The starting design is a 122-residue nanobody (VHH) that finds no well-defined seat on its target, a Bet v I/Major latex protein domain-containing protein from Arabidopsis. Every structure and binding outcome here is computed, and none comes from a measurement.

Target sequence: MHVSKATRYIQGCDLLEGEWGKVGSILLWKLTFDGEPRVSKDRIEGIDVEKNVIQWRVLEGPLKKEYKSFLKTMKVSPKKGGTGSVVKWNMKYERIDEKVVHPERLLKFFVQVITEVDQYLLSED

Starting nanobody: QVQLQESGGGLVQAGGSLRLSCAASGRTSSIKLFGWFRQAPGKEREFVAAVVWPVGFTYNADSVKGRFTISRDNAKNTVSLQMNSLKPEDTAVYYCAAGVDYDNLRKDYAYWGQGTQVTVSS

A model of the two together, with the target as the first chain:
């Protein structure tokens, strides 16, 4: 059930420019967003392989119609005092105006899509 | 300006196959999206399939999933629609379309061809 929801929302990702896993590389994401098939163009802006951090900035796509800037960060850390990992999402964004809603539904979407394990998402404006 | 020319339409028996082609010319460097639409007599034009240029992401309407495949040929600047397991309800004028935006694969089309007739007999 959660797997089919994840498949429904993100259907693929391709490399448009650069190399997989390199800063400056440009990716195209095939999405279903608001019930419509869409594409988002993102640039990898940060990678720390040793700390398991990746950052993507949205360059083109539906989010650019509501947000002047949208930066997504994913970080994986070990759990303290136990086994397993904690995955954290952060989203930094600047709305085009104050009437644009904060992207809570999108934050839930990323939690559902990336893993079937609970993730912690942090966002700030 | 972008010009689109469809070809490959015709008459075919139900259960048969047909391959449509669309040649793009003019200022095609800005094109990010190609699509096929169709319009049956008395009905509104409906989306059939899309491909994102140049990476090849595709999306098909539910009514043609598993039967139609959109594809591209970068060398010839063409887009094709392979139509298999054709049914009489697939009878329509088929239009090639192109867009400079792809944040909605069903709607972001600015340039349109003249259409090619596909007729599926029972």
């Amino acid at each position: 059930m959660h797997v089919s929801k994840a498949t429904r929302y993100i259907q693929g990702c391709d490399l448009l420019e650069g190399e997989w896993g390199k800063v400056g590389s440009i990716l195209l994401w095939k999405l279903t967003f608001d019930g419509e098939p869409r594409v988002s163009k993102d640039r990898i802006e940060g990678i720390d392989v040793e700390k398991n951090v990746i950052q993507w900035r949205v360059l083109e796509g539906p989010l650019k119609k509501e947000y002047k800037s949208f930066l997504k960060t994913m970080k994986v850390s070990p759990k303290k005092g136990g086994t397993g990992s904690v995955v954290k999402w952060n989203m930094k964004y600047e709305r085009i105006d104050e009437k644009v809603v904060h992207p809570e539904r999108l934050l839930k979407f990323f939690v559902q899509v990336i893993t079937e394990v609970d993730q912690y998402l942090l966002s700030e404006d | 300006q972008v010009q689109l020319q469809e070809s490959g339409g015709g008459l075919v028996q139900a259960g048969g196959s047909l391959r449509l082609s669309c040649a793009a010319s003019g200022r095609t460097s800005s094109i990010k999206l190609f699509g096929w639409f169709r319009q049956a007599p008395g009905k509104e034009r409906e989306f059939v399939a899309a491909v994102v240029w140049p990476v090849g992401f595709t999306y098909n309407a539910d009514s043609v999933k598993g039967r139609f495949t959109i594809s591209r040929d970068n060398a010839k600047n063409t887009v094709s629609l392979q139509m298999n397991s054709l049914k009489p309800e697939d009878t329509a004028v088929y239009y090639c379309a192109a867009g400079v935006d792809y944040d909605n694969l069903r709607k972001d089309y600015a340039y349109w061809g003249q259409g090619t007739q596909v007729t599926v007999s029972s």

Residues are numbered sequentially along each chain, without an antibody numbering scheme. Each variant is made from the best design so far, the incumbent, and compared with it. All substitutions are in the binder's three binding loops, CDR1, CDR2 and CDR3.

Problem: True or false: D103Y with R106L makes the nanobody a weaker binder?

Solution: True, it is predicted to become weaker. In CDR3, acidic Asp103 becomes aromatic and basic Arg106 becomes hydrophobic. Neither design has a reliable placement on the target, so the setback cannot be traced to contacts. The starting design remains the incumbent.

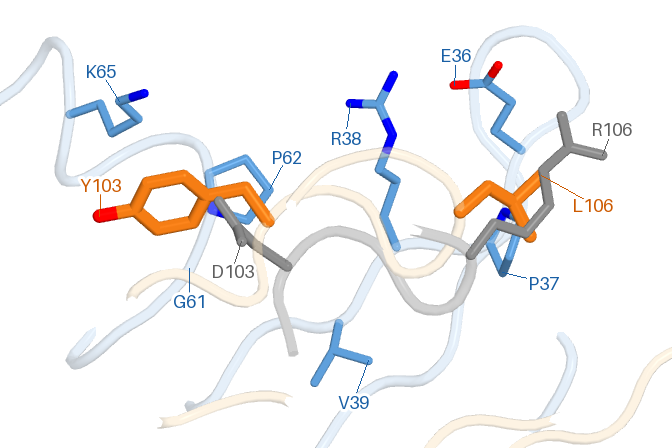
D103Y and R106L near target Glu36, Pro37, Arg38 and Lys65, with old side chains in gray, new ones in orange and target residues in blue. Dashes in these pictures mark polar contacts in a single prediction; the text counts only contacts that most of the models share.

Problem: Is binding better after F34Y, or not?

Solution: No, modelled binding is worse. The substitution adds a hydroxyl to the ring of Phe34 in CDR1. The binder's position is uncertain with either ring, which leaves the cause open, and Phe34 stays.

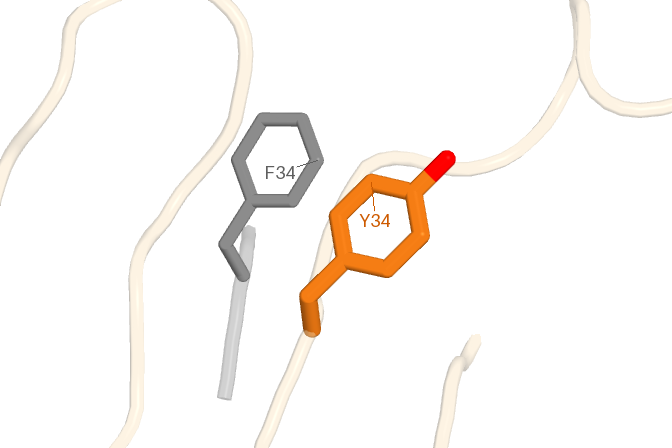
F34Y, with no target residue near enough to be drawn.

Problem: Are D103E, L105I and R106I together expected to enhance or reduce affinity?

Solution: They are expected to reduce it. These CDR3 substitutions lengthen an acid, move a hydrophobic branch nearer the backbone and remove a positive charge. No dependable interface shows which matters, and all three are dropped.

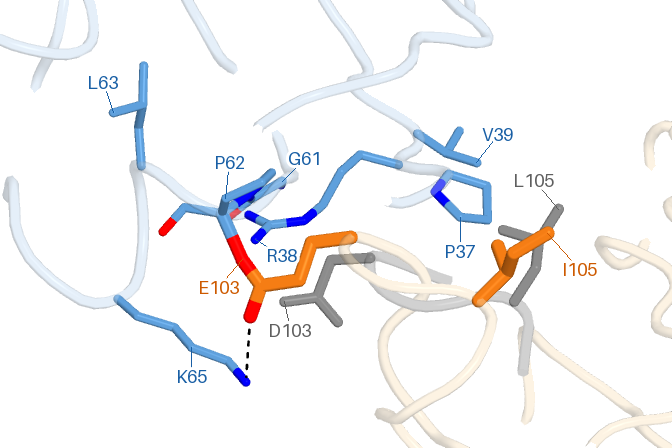
D103E and L105I beside target Pro37, Arg38, Val39, Pro62 and Lys65.

Problem: What, in short, is the consequence of R106T for binding?

Solution: Reduced binding is predicted. The long, positive Arg106 of CDR3 gives way to a short, neutral threonine. Made alone, this substitution suggests that arginine's reach or charge is useful, though the placement is still too doubtful to identify a partner. Arg106 is retained.

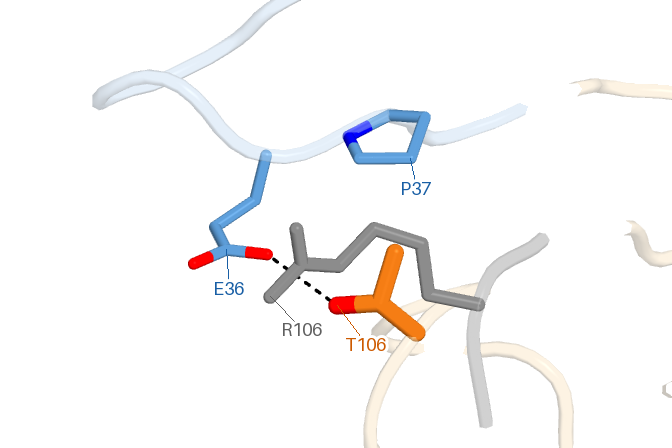
R106T next to target Glu36 and Pro37.

Problem: Does F57P with R106H weaken or strengthen the binder's grip?

Solution: It weakens the predicted grip. Proline removes the aromatic ring of Phe57 and constrains the CDR2 backbone, while histidine in CDR3 is shorter than arginine and mostly uncharged. Either could be costly, but there are no trustworthy contacts to judge by. Neither is kept.

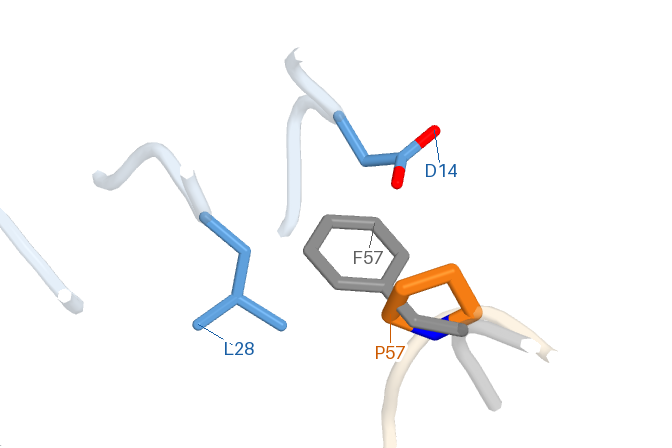
F57P near target Asp14 and Leu28, with the old binder laid onto the new pose.

Problem: Does the variant with F57N, D101N and R106Y bind more tightly than the incumbent?

Solution: No, it is modelled as binding less tightly. CDR2 trades a ring for a small amide, and CDR3 loses both a negative and a positive charge. The binder still has no settled position, so the loss goes unexplained and the incumbent stands.

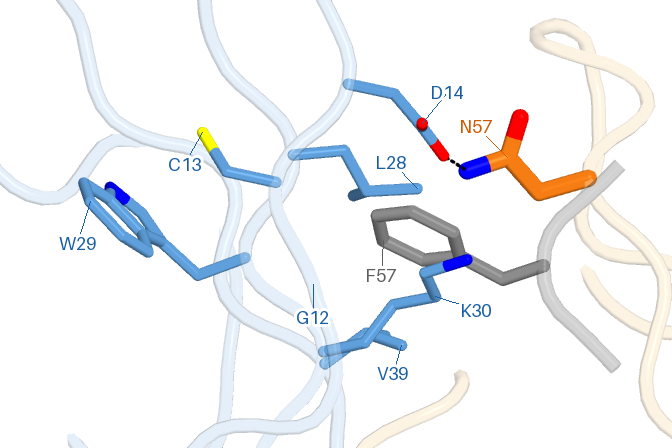
F57N among target Asp14, Leu28, Lys30 and Val39.

Problem: True or false: Y59D with Y102L makes the nanobody a weaker binder?

Solution: True, according to the prediction. Tyr59 in CDR2 becomes a small acid, and Tyr102 in CDR3 becomes aliphatic. Tyrosines often supply broad packing surfaces, but with the interface unresolved, their loss is only a possible cause. Both tyrosines stay.

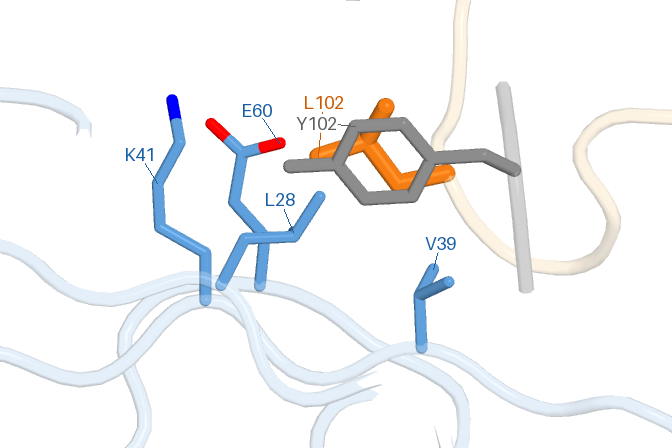
Y102L beside target Leu28, Val39, Lys41 and Glu60.

Problem: Is binding better after F57L, D101E and D103R, or not?

Solution: No, it is computed to be worse. Position 57 in CDR2 stays hydrophobic but loses its ring, while CDR3 gets a longer acid at 101 and a reversed charge at 103. Neither complex is certain enough to supply a reason, and the starting design remains the incumbent.

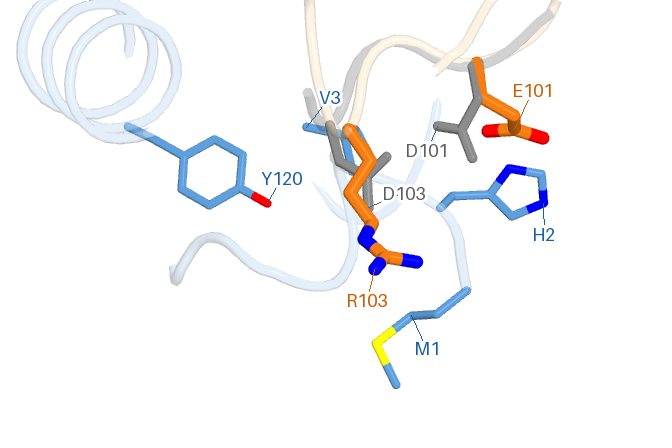
D103R and D101E near target Met1, His2, Val3 and Tyr120, with the old binder laid onto the new pose.

Problem: Is G99R expected to enhance or reduce affinity?

Solution: It is expected to enhance it greatly, and this variant becomes the incumbent. With arginine replacing Gly99 in CDR3, the binder takes up a defined position. Its CDR3 lies against the target strand from Glu36 to Val39, and its CDR2 meets target Asp14, Leu28 and Lys30.

Arg99's own surroundings do not explain the gain, since it sits near Lys65 on a target helix, another positive charge. One possibility is that replacing a flexible glycine steadies the loop in a shape that fits.

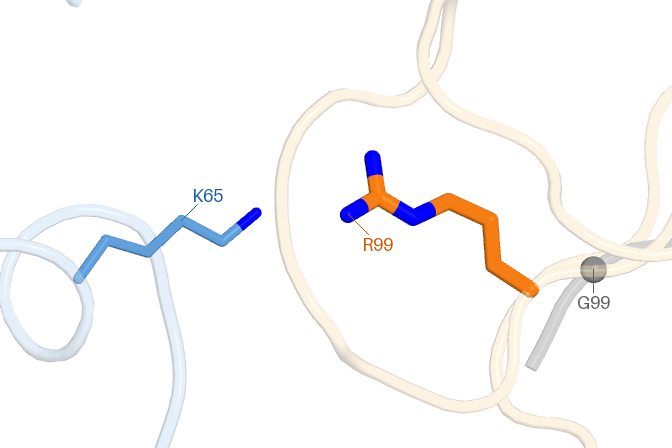
G99R near target Lys65.

Problem: How would you summarise the effect of K107G on binding?

Solution: Predicted binding is reduced. Lys107 in CDR3 forms a salt bridge with target Glu36, whereas glycine keeps no lasting contact. Binder Phe57 gains packing against target Gln11, but this apparently cannot make up for the lost charge pair and perhaps a looser loop. Lys107 stays.

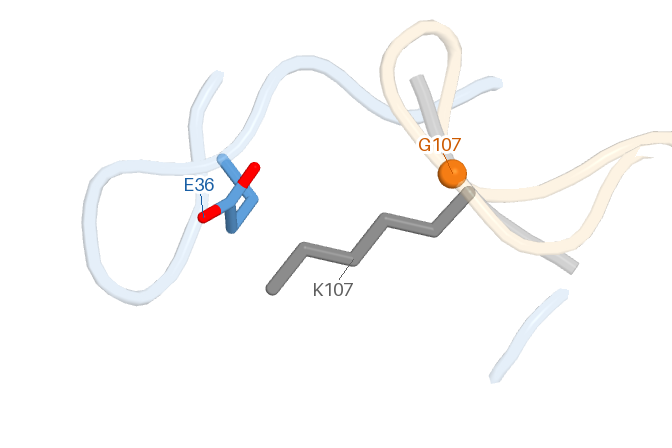
K107G beside target Glu36.

Problem: Could you say whether N104S weakens or strengthens the grip?

Solution: Neither, as the modelled grip is essentially unchanged. Asn104 in CDR3 only grazes target Glu36, Pro37 and Arg38. The smaller serine rests against Glu36 and hydrogen-bonds to it, and binder Lys107 gains packing there too. These contacts bring no clear benefit, perhaps because the new hydrogen bond replaces bonds to water. The incumbent keeps Asn104.

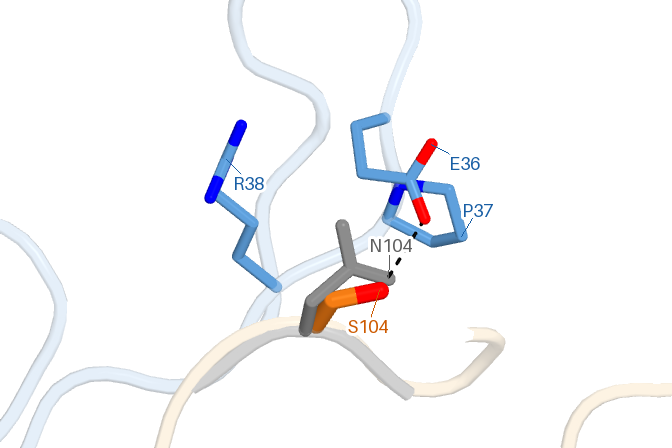
N104S with target Glu36, Pro37 and Arg38.

Problem: Does the variant with W53F and V55H bind more tightly than the incumbent?

Solution: No, less tightly in the prediction. In CDR2, position 53 makes no persistent target contact with either ring. Val55 lies against target Asp14 and Leu28, and histidine keeps only Asp14 of that pair, although binder Lys107 gains packing on target Glu36. A polar ring may suit Leu28 less well than valine does, but losing Trp53 could also alter the loop. Both substitutions are discarded.

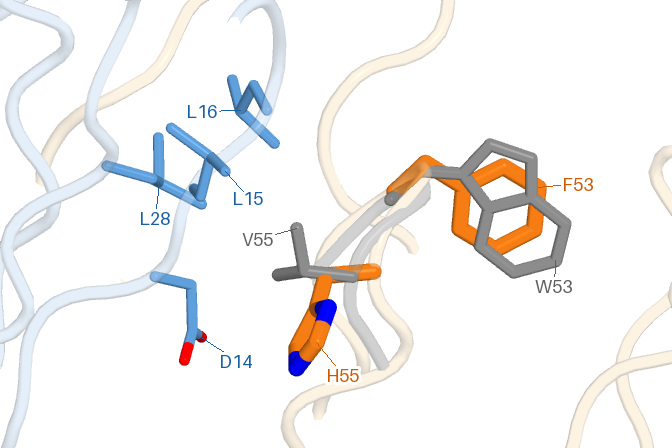
V55H and W53F near target Asp14, Leu15, Leu16 and Leu28.

Problem: True or false: L105I makes the nanobody a weaker binder?

Solution: True, its computed binding is weaker. Both residues at this CDR3 position pack against target Pro37 and Val39 and form a backbone-to-backbone hydrogen bond with Pro37, so the contacts do not account for the difference. Isoleucine branches closer to the backbone and may fit less comfortably along the target strand. Leu105 stays.

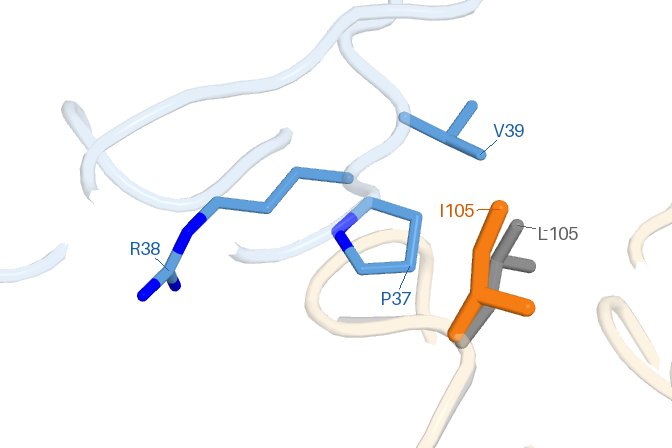
L105I against target Pro37, Arg38 and Val39.

Problem: Is binding better after L33A, or not?

Solution: No, it is predicted to be worse. Neither Leu33 in CDR1 nor the alanine touches the target consistently, so the effect is presumably indirect. Leucine's bulk may support the neighbouring loops, and the incumbent retains it.

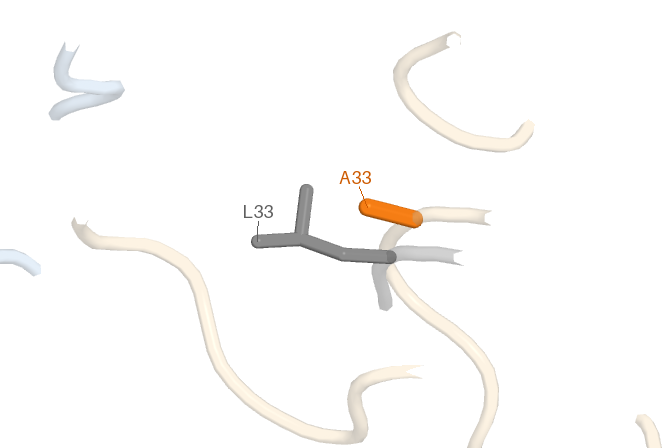
L33A, with no target residue within drawing distance.

Problem: Are F57S and N104S together expected to enhance or reduce affinity?

Solution: They are expected to enhance it, and both join G99R in the new incumbent. Phe57 in CDR2 lies against target Asp14 and Lys30, whereas serine hydrogen-bonds to Asp14. In CDR3, Ser104 again turns a glancing contact into packing and a hydrogen bond with target Glu36, where binder Lys107 also gains packing. Binder Lys32 acquires a salt bridge with target Glu60, while approaching the like charge of target Lys41.

Because N104S alone makes little difference on the same background, the gain points to F57S, by itself or in concert with Ser104. A small hydroxyl plausibly suits this charged patch better than a nonpolar ring.

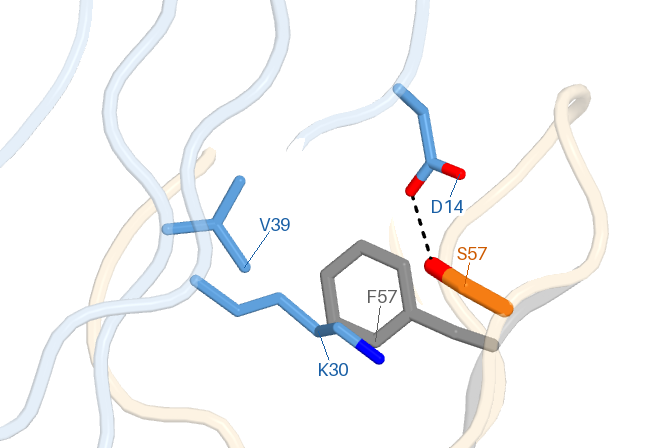
F57S beside target Asp14, Lys30 and Val39.

Problem: What, in brief, do K32R, L33Y and L105M do to binding?

Solution: They reduce modelled binding. In CDR1, Arg32 keeps the salt bridge with target Glu60 and avoids target Lys41. Tyr33 packs against target Val39 and hydrogen-bonds to its backbone, where Leu33 only brushes it. In CDR3, Met105 retains leucine's packing and backbone bond with target Pro37 but loses Val39.

Binder Asp103 also loses its backbone hydrogen bond with Val39, and binder Val55 leaves target Leu16. Disturbed pairing along the strand may outweigh the CDR1 gains, though no single substitution can be blamed. None is carried forward.

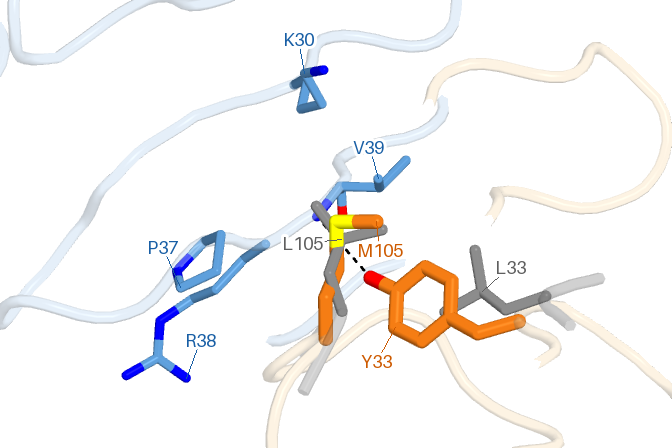
L105M and L33Y near target Lys30, Pro37, Arg38 and Val39.

Problem: Do V52L, P54A and T58D weaken or strengthen the grip?

Solution: They strengthen the predicted grip, and all three CDR2 substitutions are kept. Val52 packs only against target Val39, while the longer leucine also reaches Leu28 and Lys30. Ala54 gives up most of proline's contact with target Leu16. Asp58, like threonine, hydrogen-bonds through its backbone to target Lys30, and its negative charge may complement that lysine.

Target Lys30 also gains a hydrogen bond from binder Ser57 and packing from binder Leu105, and binder Tyr59 settles against target Gln11. Binder Lys32 loses both its bridge to target Glu60 and its closeness to target Lys41. A snugger fit around Lys30 may explain the improvement, but the credit belongs to the set.

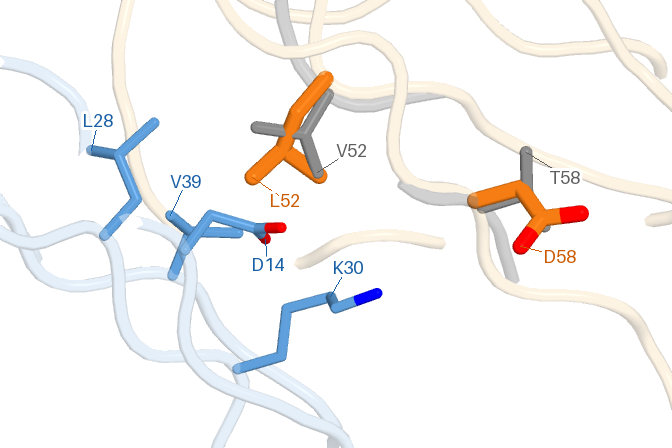
V52L and T58D with target Asp14, Leu28, Lys30 and Val39.

This last variant is the best overall, carrying V52L, P54A, F57S, T58D, G99R and N104S. It is predicted to bind far better than the starting design, through a confidently modelled interface.

Final nanobody: QVQLQESGGGLVQAGGSLRLSCAASGRTSSIKLFGWFRQAPGKEREFVAAVLWAVGSDYNADSVKGRFTISRDNAKNTVSLQMNSLKPEDTAVYYCAARVDYDSLRKDYAYWGQGTQVTVSS

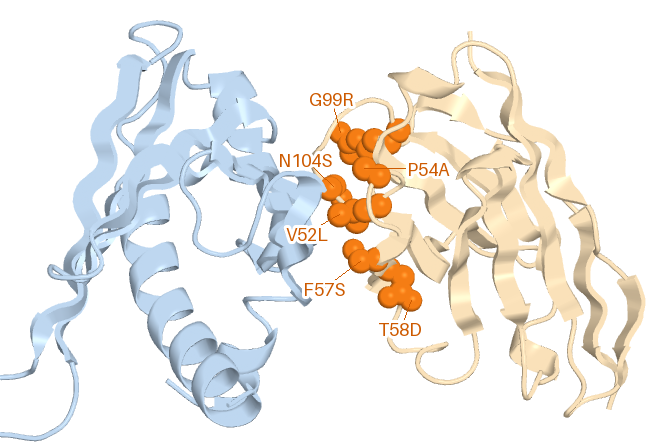
The whole final complex, with the target in pale blue, the binder in pale orange and side chains that differ from the start as orange spheres.

For this target, the predictions favour a CDR3 that pairs with the exposed strand and matches the charges around it. Binder Asp103 and Leu105 make backbone hydrogen bonds with target Val39 and Pro37, respectively. Acids at binder positions 101 and 103 form salt bridges with target Lys65, and Asp103 also reaches target Arg38. Binder Arg106 and Lys107 bridge to target Glu36, joined by a hydrogen bond from Ser104, while the ring of binder Tyr102 lies across target Leu28, Val39, Lys41 and Glu60. Arginine is strongly preferred over glycine at binder position 99, although its contacts do not show why.

In CDR2, the predictions favour aliphatic side chains at 52 and 55 over target Leu16, Leu28 and Val39, with a small hydroxyl at 57 between target Asp14 and Lys30. The backbone of binder Asp58 also holds Lys30, and binder Tyr59 covers target Gln11 and Pro37.

The predictions argue against trading away the positive residues at binder positions 106 and 107, replacing Leu105 even with isoleucine, trimming Leu33 to alanine or adding a hydroxyl to Phe34. They also caution against judging a substitution by new hydrogen bonds alone, especially if the backbone pairing with the target strand suffers.